# Side-chain variation in a minibinder directed at a ChsH2 OB-fold protein

The target was a ChsH2 C-terminal OB-fold domain-containing protein from Actinomycetes, represented by the sequence: MSASKQQPVAEGLFTWPSDEPQLIGSERDGRYSFPARPNENQVLLKRRGTLWGFTTQQFRPPSPPYDGDDTAETFEPYALGYVELPGQLMVQARFTESSSDKLTIGQQMELRVVPYTVRPDGTEILTFAFAPVEGN

The starting design was an 89-residue minibinder: MKRTAEEYLEEIINILIENAKDPEDPSALSEEDKERIRNLAEETAEDGYSPETVFPAFIKVLRDLGKFVDHDLLYLAFGNSPKYRPLFQ

Computed backbone of the complex, before any changes:
């Protein structure tokens, strides 16, 4: 049996499959949250926002609690922080750009669905990240 | 009077930046300064601030100061505390 070759890391985090994926959050009384909360109305969040703040993880974190399948030599540095979605909320996320020199507070960022890992059965697991918008 | 999470993180960040030979090299801090930031982290925990409060406070302080500190350096302050294990996942 051929299972789906791709699936989201978790159900209900973002719309998928989609040509323009959106995070799925909640709204109550004009306040937004992400991930979506039980017993609150779900809403689709904006695809673009501004980089509000960031930091980077340059070295493999101590294990435990870090449980990645890498070594100190194969660890890939990543950037993380907050993207402000206008009129909604700030979303904590990793970024597709990992170099602090290439990230600027205030720059426009756009949601992407990206590879996270591959399960032993060959299924590619997808997650979300934000990417700098490079024009247009 | 109880300090905010941002006040704790600002003090920790200033120690990391001002007292390290290289702000990105944690081995440059003296043992006294390492103890100071661990004590500030313990006070942060005693005042009830969660990891979910500490991380955005860290980012906000970096943003407000116009400084950059790698997330790795938070391990010097918070890495020995089970409460703050989620910061390092």
């Amino acid at each position: 049996m051929s299972a789906s070759k791709q699936q989201p890391v978790a159900e209900g985090l973002f719309t998928w499959p989609s040509d323009e994926p959106q995070l799925i959050g909640s709204e109550r009384d004009g306040r937004y949250s992400f991930p979506a909360r039980p017993n609150e109305n779900q809403v689709l969040l904006k695809r673009r926002g501004t980089l509000w703040g960031f930091t980077t993880q340059q070295f493999r974190p101590p294990s435990p609690p870090y449980d990645g399948d890498d070594t100190a030599e194969t660890f890939e540095p990543y950037a993380l922080g907050y993207v402000e979605l206008p009129g909604q909320l700030m979303v904590q996320a990793r970024f597709t750009e990992s170099s602090s020199d290439k990230l600027t507070i205030g720059q426009q960022m756009e949601l992407r669905v990206v590879p996270y890992t591959v399960r032993p059965d060959g299924t590619e697991i997808l997650t979300f990240a934000f990417a700098p918008v490079e024009g247009n | 009077m109880k300090r905010t999470a941002e006040e704790y993180l600002e003090e920790i960040i200033n120690i990391l930046i001002e007292n390290a030979k290289d702000p990105e090299d944690p081995s440059a801090l003296s043992e006294e300064d390492k103890e100071r930031i661990r004590n500030l982290a313990e006070e942060t925990a005693e005042d009830g601030y969660s990891p979910e409060t500490v991380f955005p406070a860290f980012i906000k302080v970096l943003r407000d100061l116009g400084k950059f500190v790698d997330h790795d350096l938070l391990y010097l302050a918070f890495g020995n505390s089970p409460k703050y294990r989620p910061l390092f996942q």

The site centred on a target strand running from Trp52 to Gln57, together with the strand residues Leu80, Tyr82 and Gln92 and a loop bearing Phe59, Pro62 and Pro65. The binder faced it mainly with helices 3 and 4 and the loop between them. All structures and changes in binding described here were computed, not measured. Each mutant was made from, and compared with, the running best, which was initially the starting design.

## F58Y, R63K and D70A

Binder Phe58 rested against target Thr55, and binder Asp70 hydrogen-bonded to target Thr56. Binder Arg63 lay against target Trp52 and Ile105 and hydrogen-bonded to the Trp52 backbone. Predicted binding was greatly diminished by F58Y, R63K and D70A together. No reliable bound arrangement emerged, and the loss could not be assigned to any one mutation.

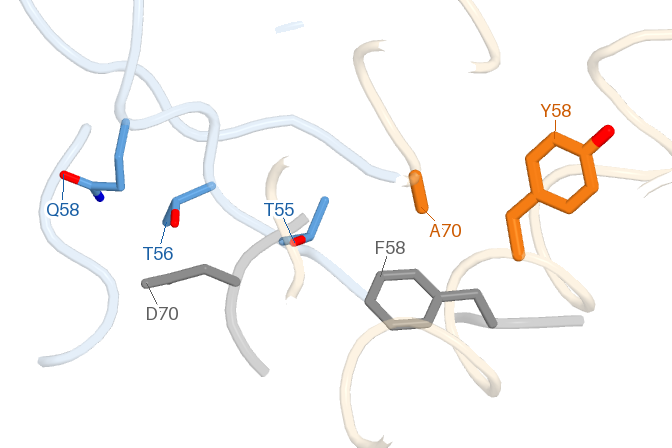
F58Y and D70A beside target Thr55, Thr56 and Gln58, with old side chains in gray, new ones in orange and target residues in blue. The close-ups each come from a single predicted structure, whose polar contacts are dashed; some don't hold up in repeat predictions, and the text doesn't count them.

## I59H

Ile59, on binder helix 3, lay across target Trp52, Gly53, Phe54, Thr55 and Tyr82. For the I59H variant, the computed strength of binding shrank sharply. Histidine hydrogen-bonded to the target Phe54 backbone but no longer touched Gly53, and binder Phe55 lost contact with target Thr55. The new bond probably could not repay the cost of burying a polar ring among aromatic residues.

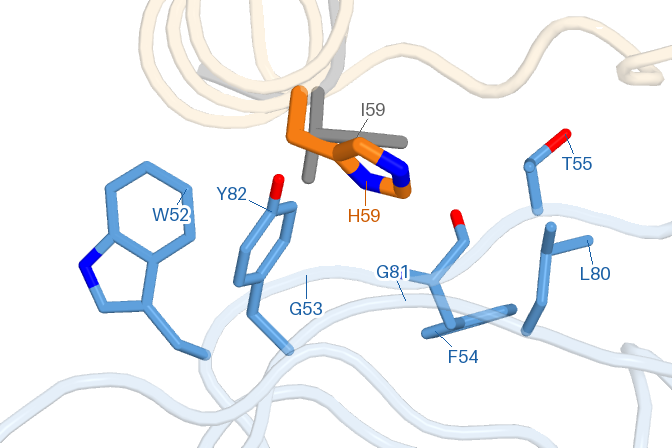
I59H with target Trp52, Gly53, Phe54, Thr55 and Tyr82.

## L62W

Binder Leu62, also on helix 3, only grazed target Phe54. The L62W mutation severely compromised predicted affinity. Tryptophan pressed against target Phe54 and Ile105, and binder Tyr75 and Phe88 gained contacts with the target's loop prolines. However, binder Asp72 lost its hydrogen bonds to the backbone of target Gln58 and Phe59, suggesting that accommodating the large ring disturbed helix 4.

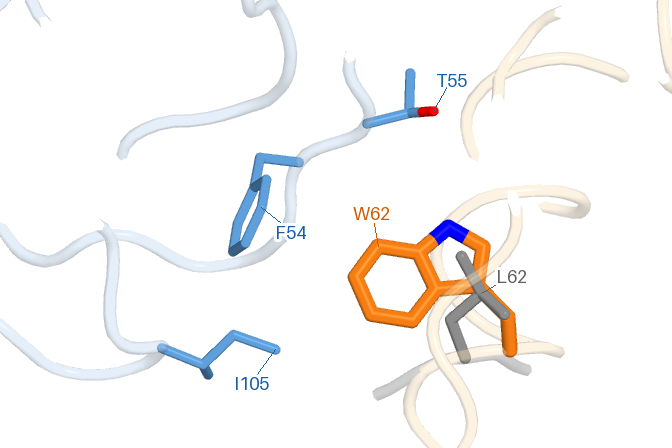
L62W with target Phe54, Thr55 and Ile105.

## F55M, R63Y and F88Y

Binder Phe55 sat among target Thr55, Leu80, Tyr82 and Gln92, binder Arg63 engaged target Trp52 and Ile105, and binder Phe88 skimmed the target loop around Pro65. The modelled effect of F55M, R63Y and F88Y on binding was a large reduction. The mutant could not be placed on the target with confidence, so no contacts were available to explain the result.

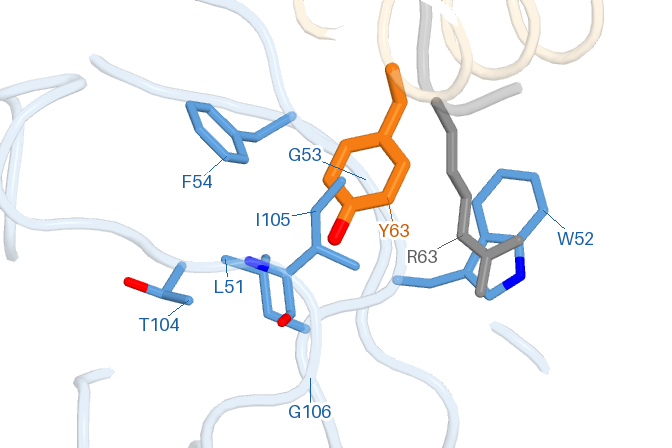
R63Y laid onto the earlier design's pose, near target Trp52, Phe54 and Ile105.

## P56F

Pro56, on binder helix 3, touched target Tyr82. Applied to this binder, P56F was predicted to be beneficial for binding, and the mutant became the running best. Phenylalanine reached target Trp52 as well as Tyr82, while the neighbouring binder Phe55 gained contact with target Gly81. The larger side chain probably covered aromatic surface that proline had left exposed, and removing proline may also have suited the helix.

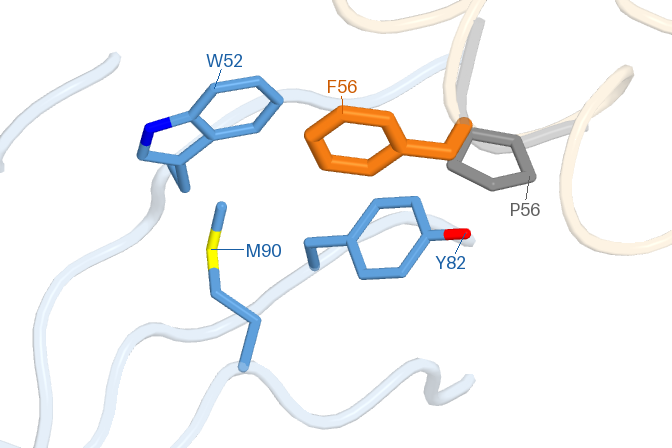
P56F with target Trp52, Tyr82 and Met90.

## H71Y

His71, on binder helix 4, used its backbone to hydrogen-bond to target Thr55 and Thr56. It also leaned on Thr55 and hydrogen-bonded to target Gln57. Adding H71Y was expected to make binding little different, and the mutation was not kept. Tyrosine preserved the backbone bonds and traded the Gln57 hydrogen bond for packing against target Gln57 and Leu80, while binder Phe55 lost touch with target Thr55. These changes appeared to balance.

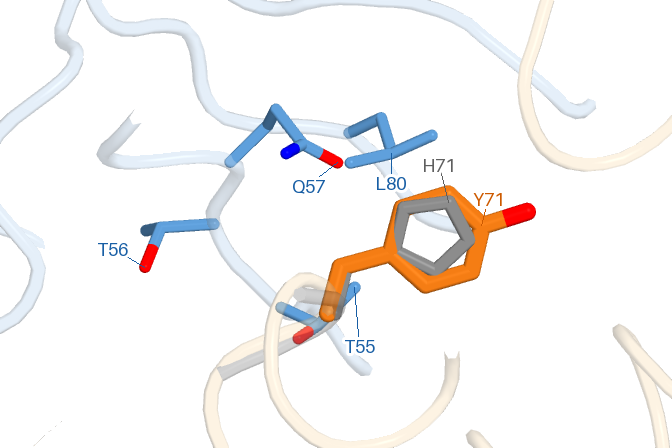
H71Y with target Thr55, Thr56, Gln57 and Leu80.

## H71A

H71A cut the same binder histidine, which lay along target Thr55 to Gln57, back to a methyl group. Predicted binding was greatly diminished, and no dependable complex was obtained. Alanine can in principle make the same backbone hydrogen bonds, so the bulk of the ring probably helped to hold this segment against the target strand.

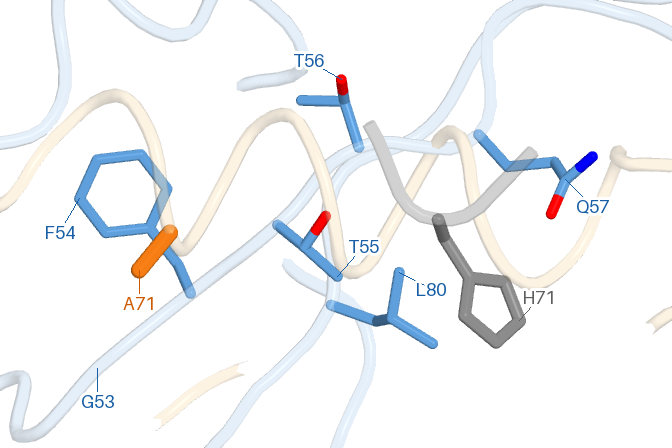
H71A laid onto the earlier design's pose, near target Thr55, Thr56, Gln57 and Leu80.

## F56Y

In the running best, binder Phe56 covered target Trp52 and Tyr82. For the F56Y variant, the computed strength of binding persisted at about the same level, and phenylalanine was retained. Tyrosine kept those contacts and also reached target Met90. The shared ring seemed to do the work, with little benefit or penalty from the hydroxyl.

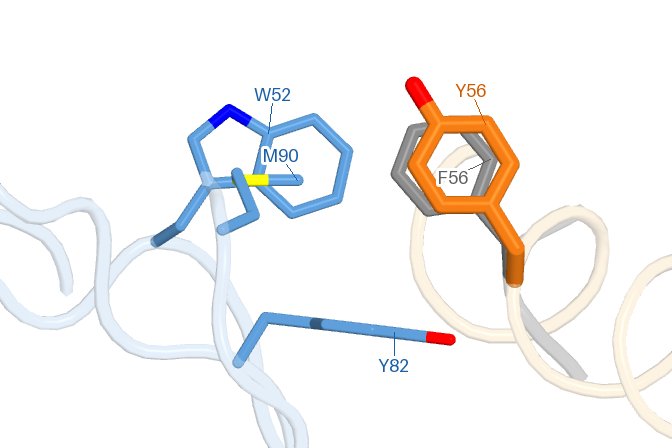
F56Y with target Trp52, Tyr82 and Met90.

## F56M

F56M replaced the binder ring lying on target Trp52 and Tyr82 with a flexible thioether chain. The mutation spared predicted affinity but did not displace the running best. Methionine contacted target Trp52, Tyr82 and Met90, which suggested that a long, adaptable hydrophobic side chain could serve here as well as an aromatic one.

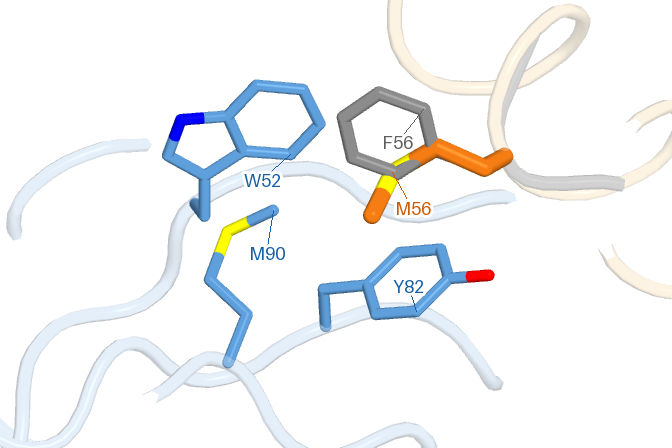
F56M with target Trp52, Tyr82 and Met90.

## K60V

Lys60, on binder helix 3, lay against target Trp52. The modelled effect of K60V on binding, judged against the running best, was a reduction. Valine still touched Trp52, but binder Arg63 lost contact with target Ile105. A short, β-branched residue may have suited both the helix and the tryptophan surface less well than the flexible chain of lysine.

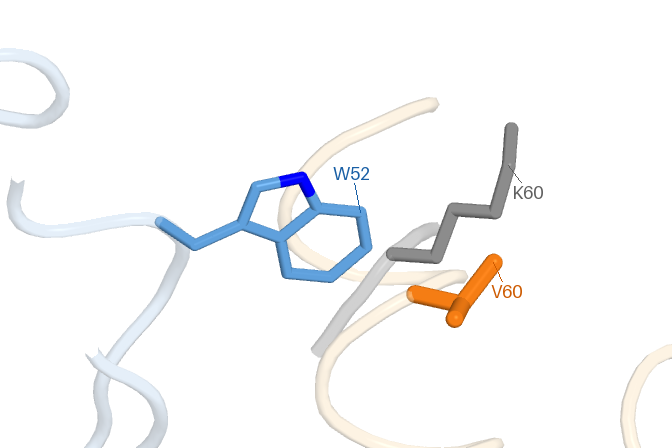
K60V with target Trp52.

## L62V

Binder Leu62 made only glancing contact with target Phe54 and Thr55. L62V was predicted to be detrimental to binding. Valine still brushed Phe54, and so small a change in contacts hardly explained the result. Leucine may have mattered more for supporting helix 3, since it favours helical structure more than valine does.

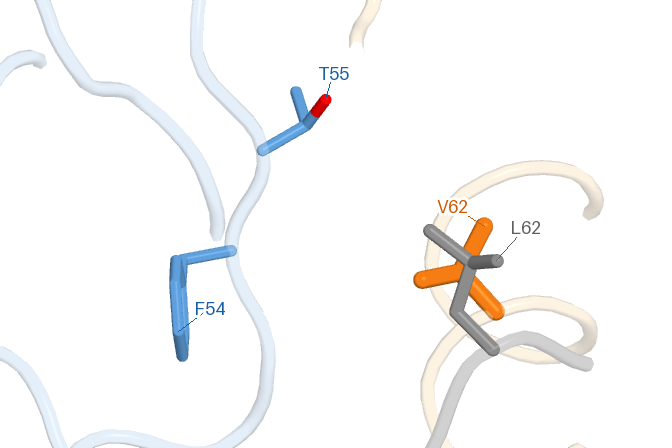
L62V with target Phe54 and Thr55.

## K60Y

K60Y placed an aromatic ring where binder Lys60 met target Trp52. Adding it was expected to make binding much weaker. Tyrosine kept the Trp52 contact, but the binder shifted, separating its Asp72 from the packing surface of target Phe59 and its Gln89 from target Pro65. The rigid ring perhaps could not fit where lysine did without moving the rest of the interface.

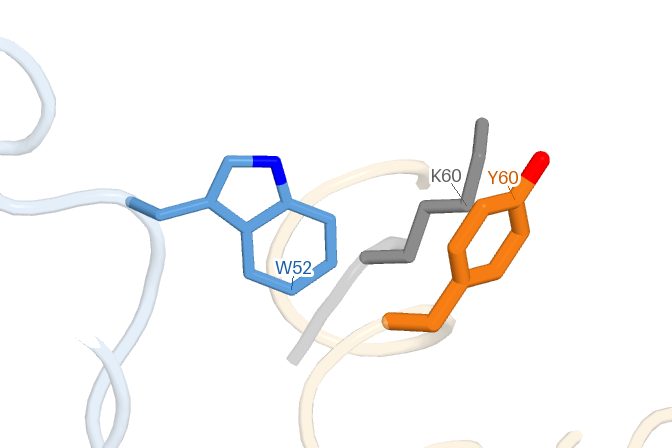
K60Y with target Trp52.

## F56I

F56I put a branched aliphatic residue in place of binder Phe56, which spanned target Trp52 and Tyr82. Predicted binding was diminished by it. Isoleucine touched target Trp52, Tyr82 and Met90, but binder Phe55 lost contact with target Gly81. Because tyrosine and methionine had been tolerated, the likely difficulty was shorter reach or branching close to the backbone.

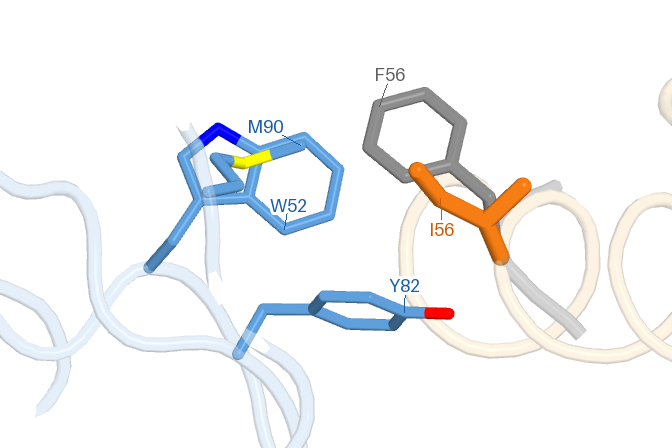
F56I with target Trp52, Tyr82 and Met90.

## H71K, Y75K and F88M

Binder His71 ran along target Thr55 to Gln57, binder Tyr75 rested on target Pro62, and binder Phe88 lightly touched target Pro61, Pro65 and Tyr66. For the variant combining H71K, Y75K and F88M, the computed strength of binding fell steeply, and its position on the target was uncertain. Losing these rings and adding positive charge to helix 4 could each have contributed, but the effects were not separable.

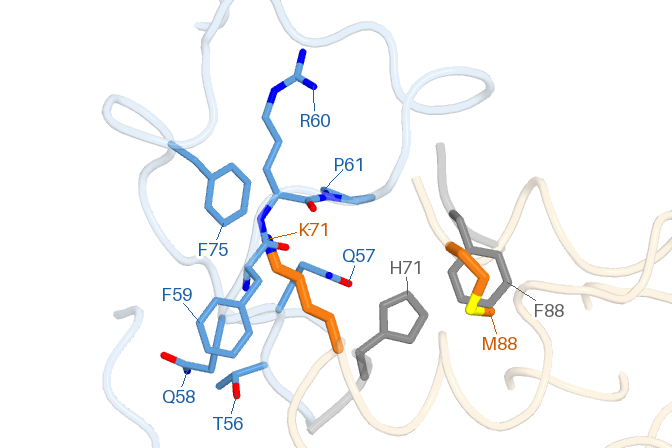
H71K and F88M laid onto the earlier design's pose, near target Thr56, Gln57, Phe59 and Pro61.

## F68H

Phe68, in the binder loop after helix 3, contacted target Phe54, Thr55, Thr56 and Ser100. The F68H mutation boosted predicted affinity and joined P56F in the running best. Histidine stayed against target Thr56 and Ser100 and hydrogen-bonded to Thr56. Nearby, binder Asp70 took over from Asp72 in bonding to the target Gln58 backbone. A polar ring plausibly suited these hydroxyl-bearing target residues better than a purely hydrophobic one.

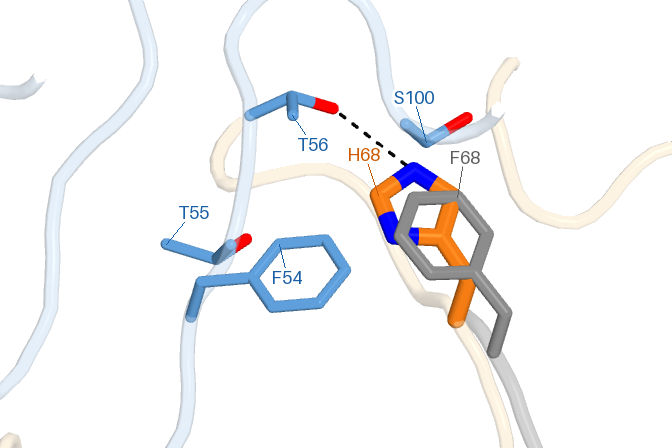
F68H with target Phe54, Thr55, Thr56 and Ser100.

## F55I, H68N and G79S

Binder Phe55 nestled among target Thr55, Leu80, Gly81, Tyr82 and Gln92, binder His68 met target Thr56 and Ser100, and binder Gly79 scarcely reached target Pro65. The modelled effect of F55I, H68N and G79S on binding was a large reduction. Ile55 retained only target Leu80, while Asn68 and Ser79 made no lasting contact. The binder shifted, its Phe56 leaving target Trp52 and its Glu52 forming a salt bridge with target Arg94. Poorer filling at position 55 was a plausible cause, although it was not isolated.

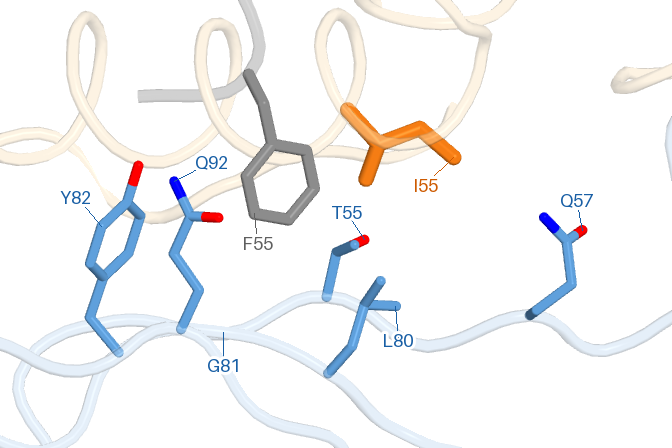
F55I with target Thr55, Leu80, Gly81, Tyr82 and Gln92.

## H71F

Binder His71 now lay against target Thr55 and Gln57, with its hydrogen bonds to the strand intact. H71F was predicted to be roughly neutral for binding, and histidine stayed. Phenylalanine kept the backbone bonds and the packing against target Thr55 but gave up Gln57, which binder Asp72 now rested against. Together with the tyrosine and alanine mutants, this implied that a ring mattered more than a side-chain hydrogen bond.

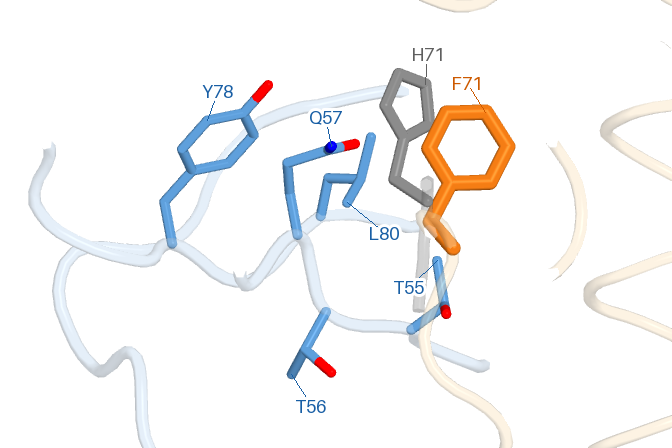
H71F with target Thr55, Thr56, Gln57 and Leu80.

## F55H, F56M and R63M

Binder Phe55 occupied the patch around target Leu80 and Tyr82, binder Phe56 covered target Trp52, Tyr82 and Met90, and binder Arg63 held target Trp52 and Ile105. Adding F55H, F56M and R63M was expected to make binding far weaker. His55 hydrogen-bonded to target Thr55 and Tyr82, and Met56 kept its predecessor's contacts, but Met63 only grazed Trp52. Binder Lys60 and His68 also parted from target Trp52 and Thr56, respectively. Since F56M alone had been neutral in an earlier background, the loss probably arose from F55H, R63M or both.

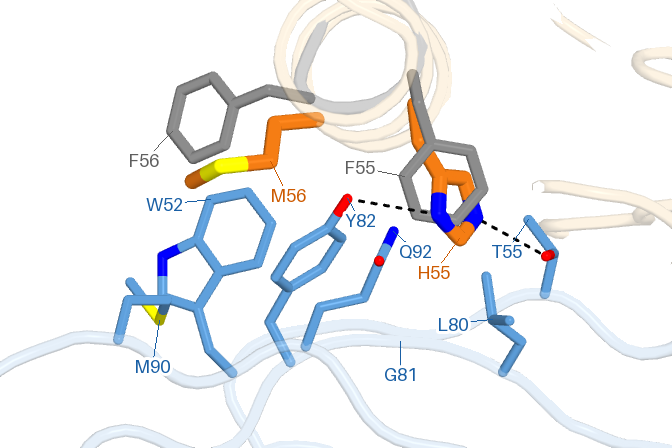
F55H and F56M with target Trp52, Thr55, Leu80, Tyr82 and Met90.

## L16V, E24K and D70S

Leu16, on binder helix 1, had no stable contact with the target, and the binder loop residue Glu24 skimmed target Gln58, Phe59 and Ser100. Binder Asp70 hydrogen-bonded to target Thr56, Gln57 and the Gln58 backbone. Predicted binding was enhanced by L16V, E24K and D70S together, and the mutant became the running best. Val16 remained away from the interface, Lys24 lay against target Gln58 and hydrogen-bonded to Ser100, and Ser70 made only light contact. Binder Asp25 reached target Phe59, and binder Asp72 regained its bond to the target Gln58 backbone. Closer engagement of the loop around Lys24 may have outweighed the lost Asp70 bonds, but no single mutation could be credited.

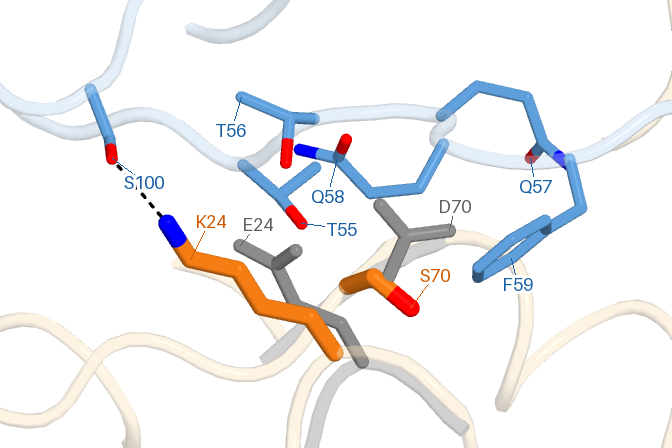
D70S and E24K with target Thr56, Gln57, Gln58, Phe59 and Ser100.

## The design carrying L16V, E24K, P56F, F68H and D70S

The best design overall was predicted to bind far better than the start, with a confidently modelled interface. Its sequence was: MKRTAEEYLEEIINIVIENAKDPKDPSALSEEDKERIRNLAEETAEDGYSPETVFFAFIKVLRDLGKHVSHDLLYLAFGNSPKYRPLFQ

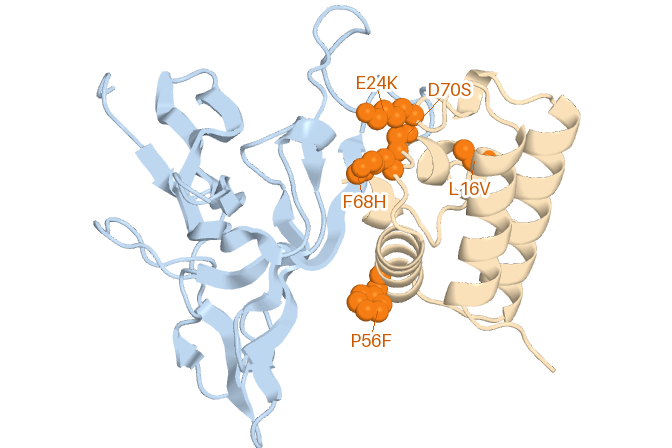
The whole final complex, with the target in pale blue, the binder in pale orange and side chains that differ from the start as orange spheres.

## What the target wanted from a binder

The predictions favoured a hydrophobic face on binder helix 3, with Phe55 against target Leu80 and Tyr82, and Phe58 and Ile59 on the target strand. Binder position 56 did best with phenylalanine, tyrosine or methionine spanning target Trp52 and Tyr82. The long, flexible binder residues Lys60 and Arg63 completed the cover of Trp52, and leucine was preferred at position 62. Evidence for binder Phe55, Phe58 and Arg63 came only from contacts and combined mutants.

Further along, the models favoured backbone hydrogen bonds from binder Val69 and His71 to the target strand, a ring at position 71, and binder Asp72 bonded to target Gln57 through Phe59. Histidine was preferred to phenylalanine at binder position 68, although it was not among the main contacts of the final complex. Binder Lys24 and Ser70 were favoured only as a set with Val16.

The changes to avoid in the binder, on these predictions, were a polar ring at 59, proline or isoleucine at 56, alanine at 71, and valine or a bulky aromatic residue at 60 or 62. A new contact was not in itself a sign of tighter predicted binding, particularly when it came at the expense of contacts elsewhere.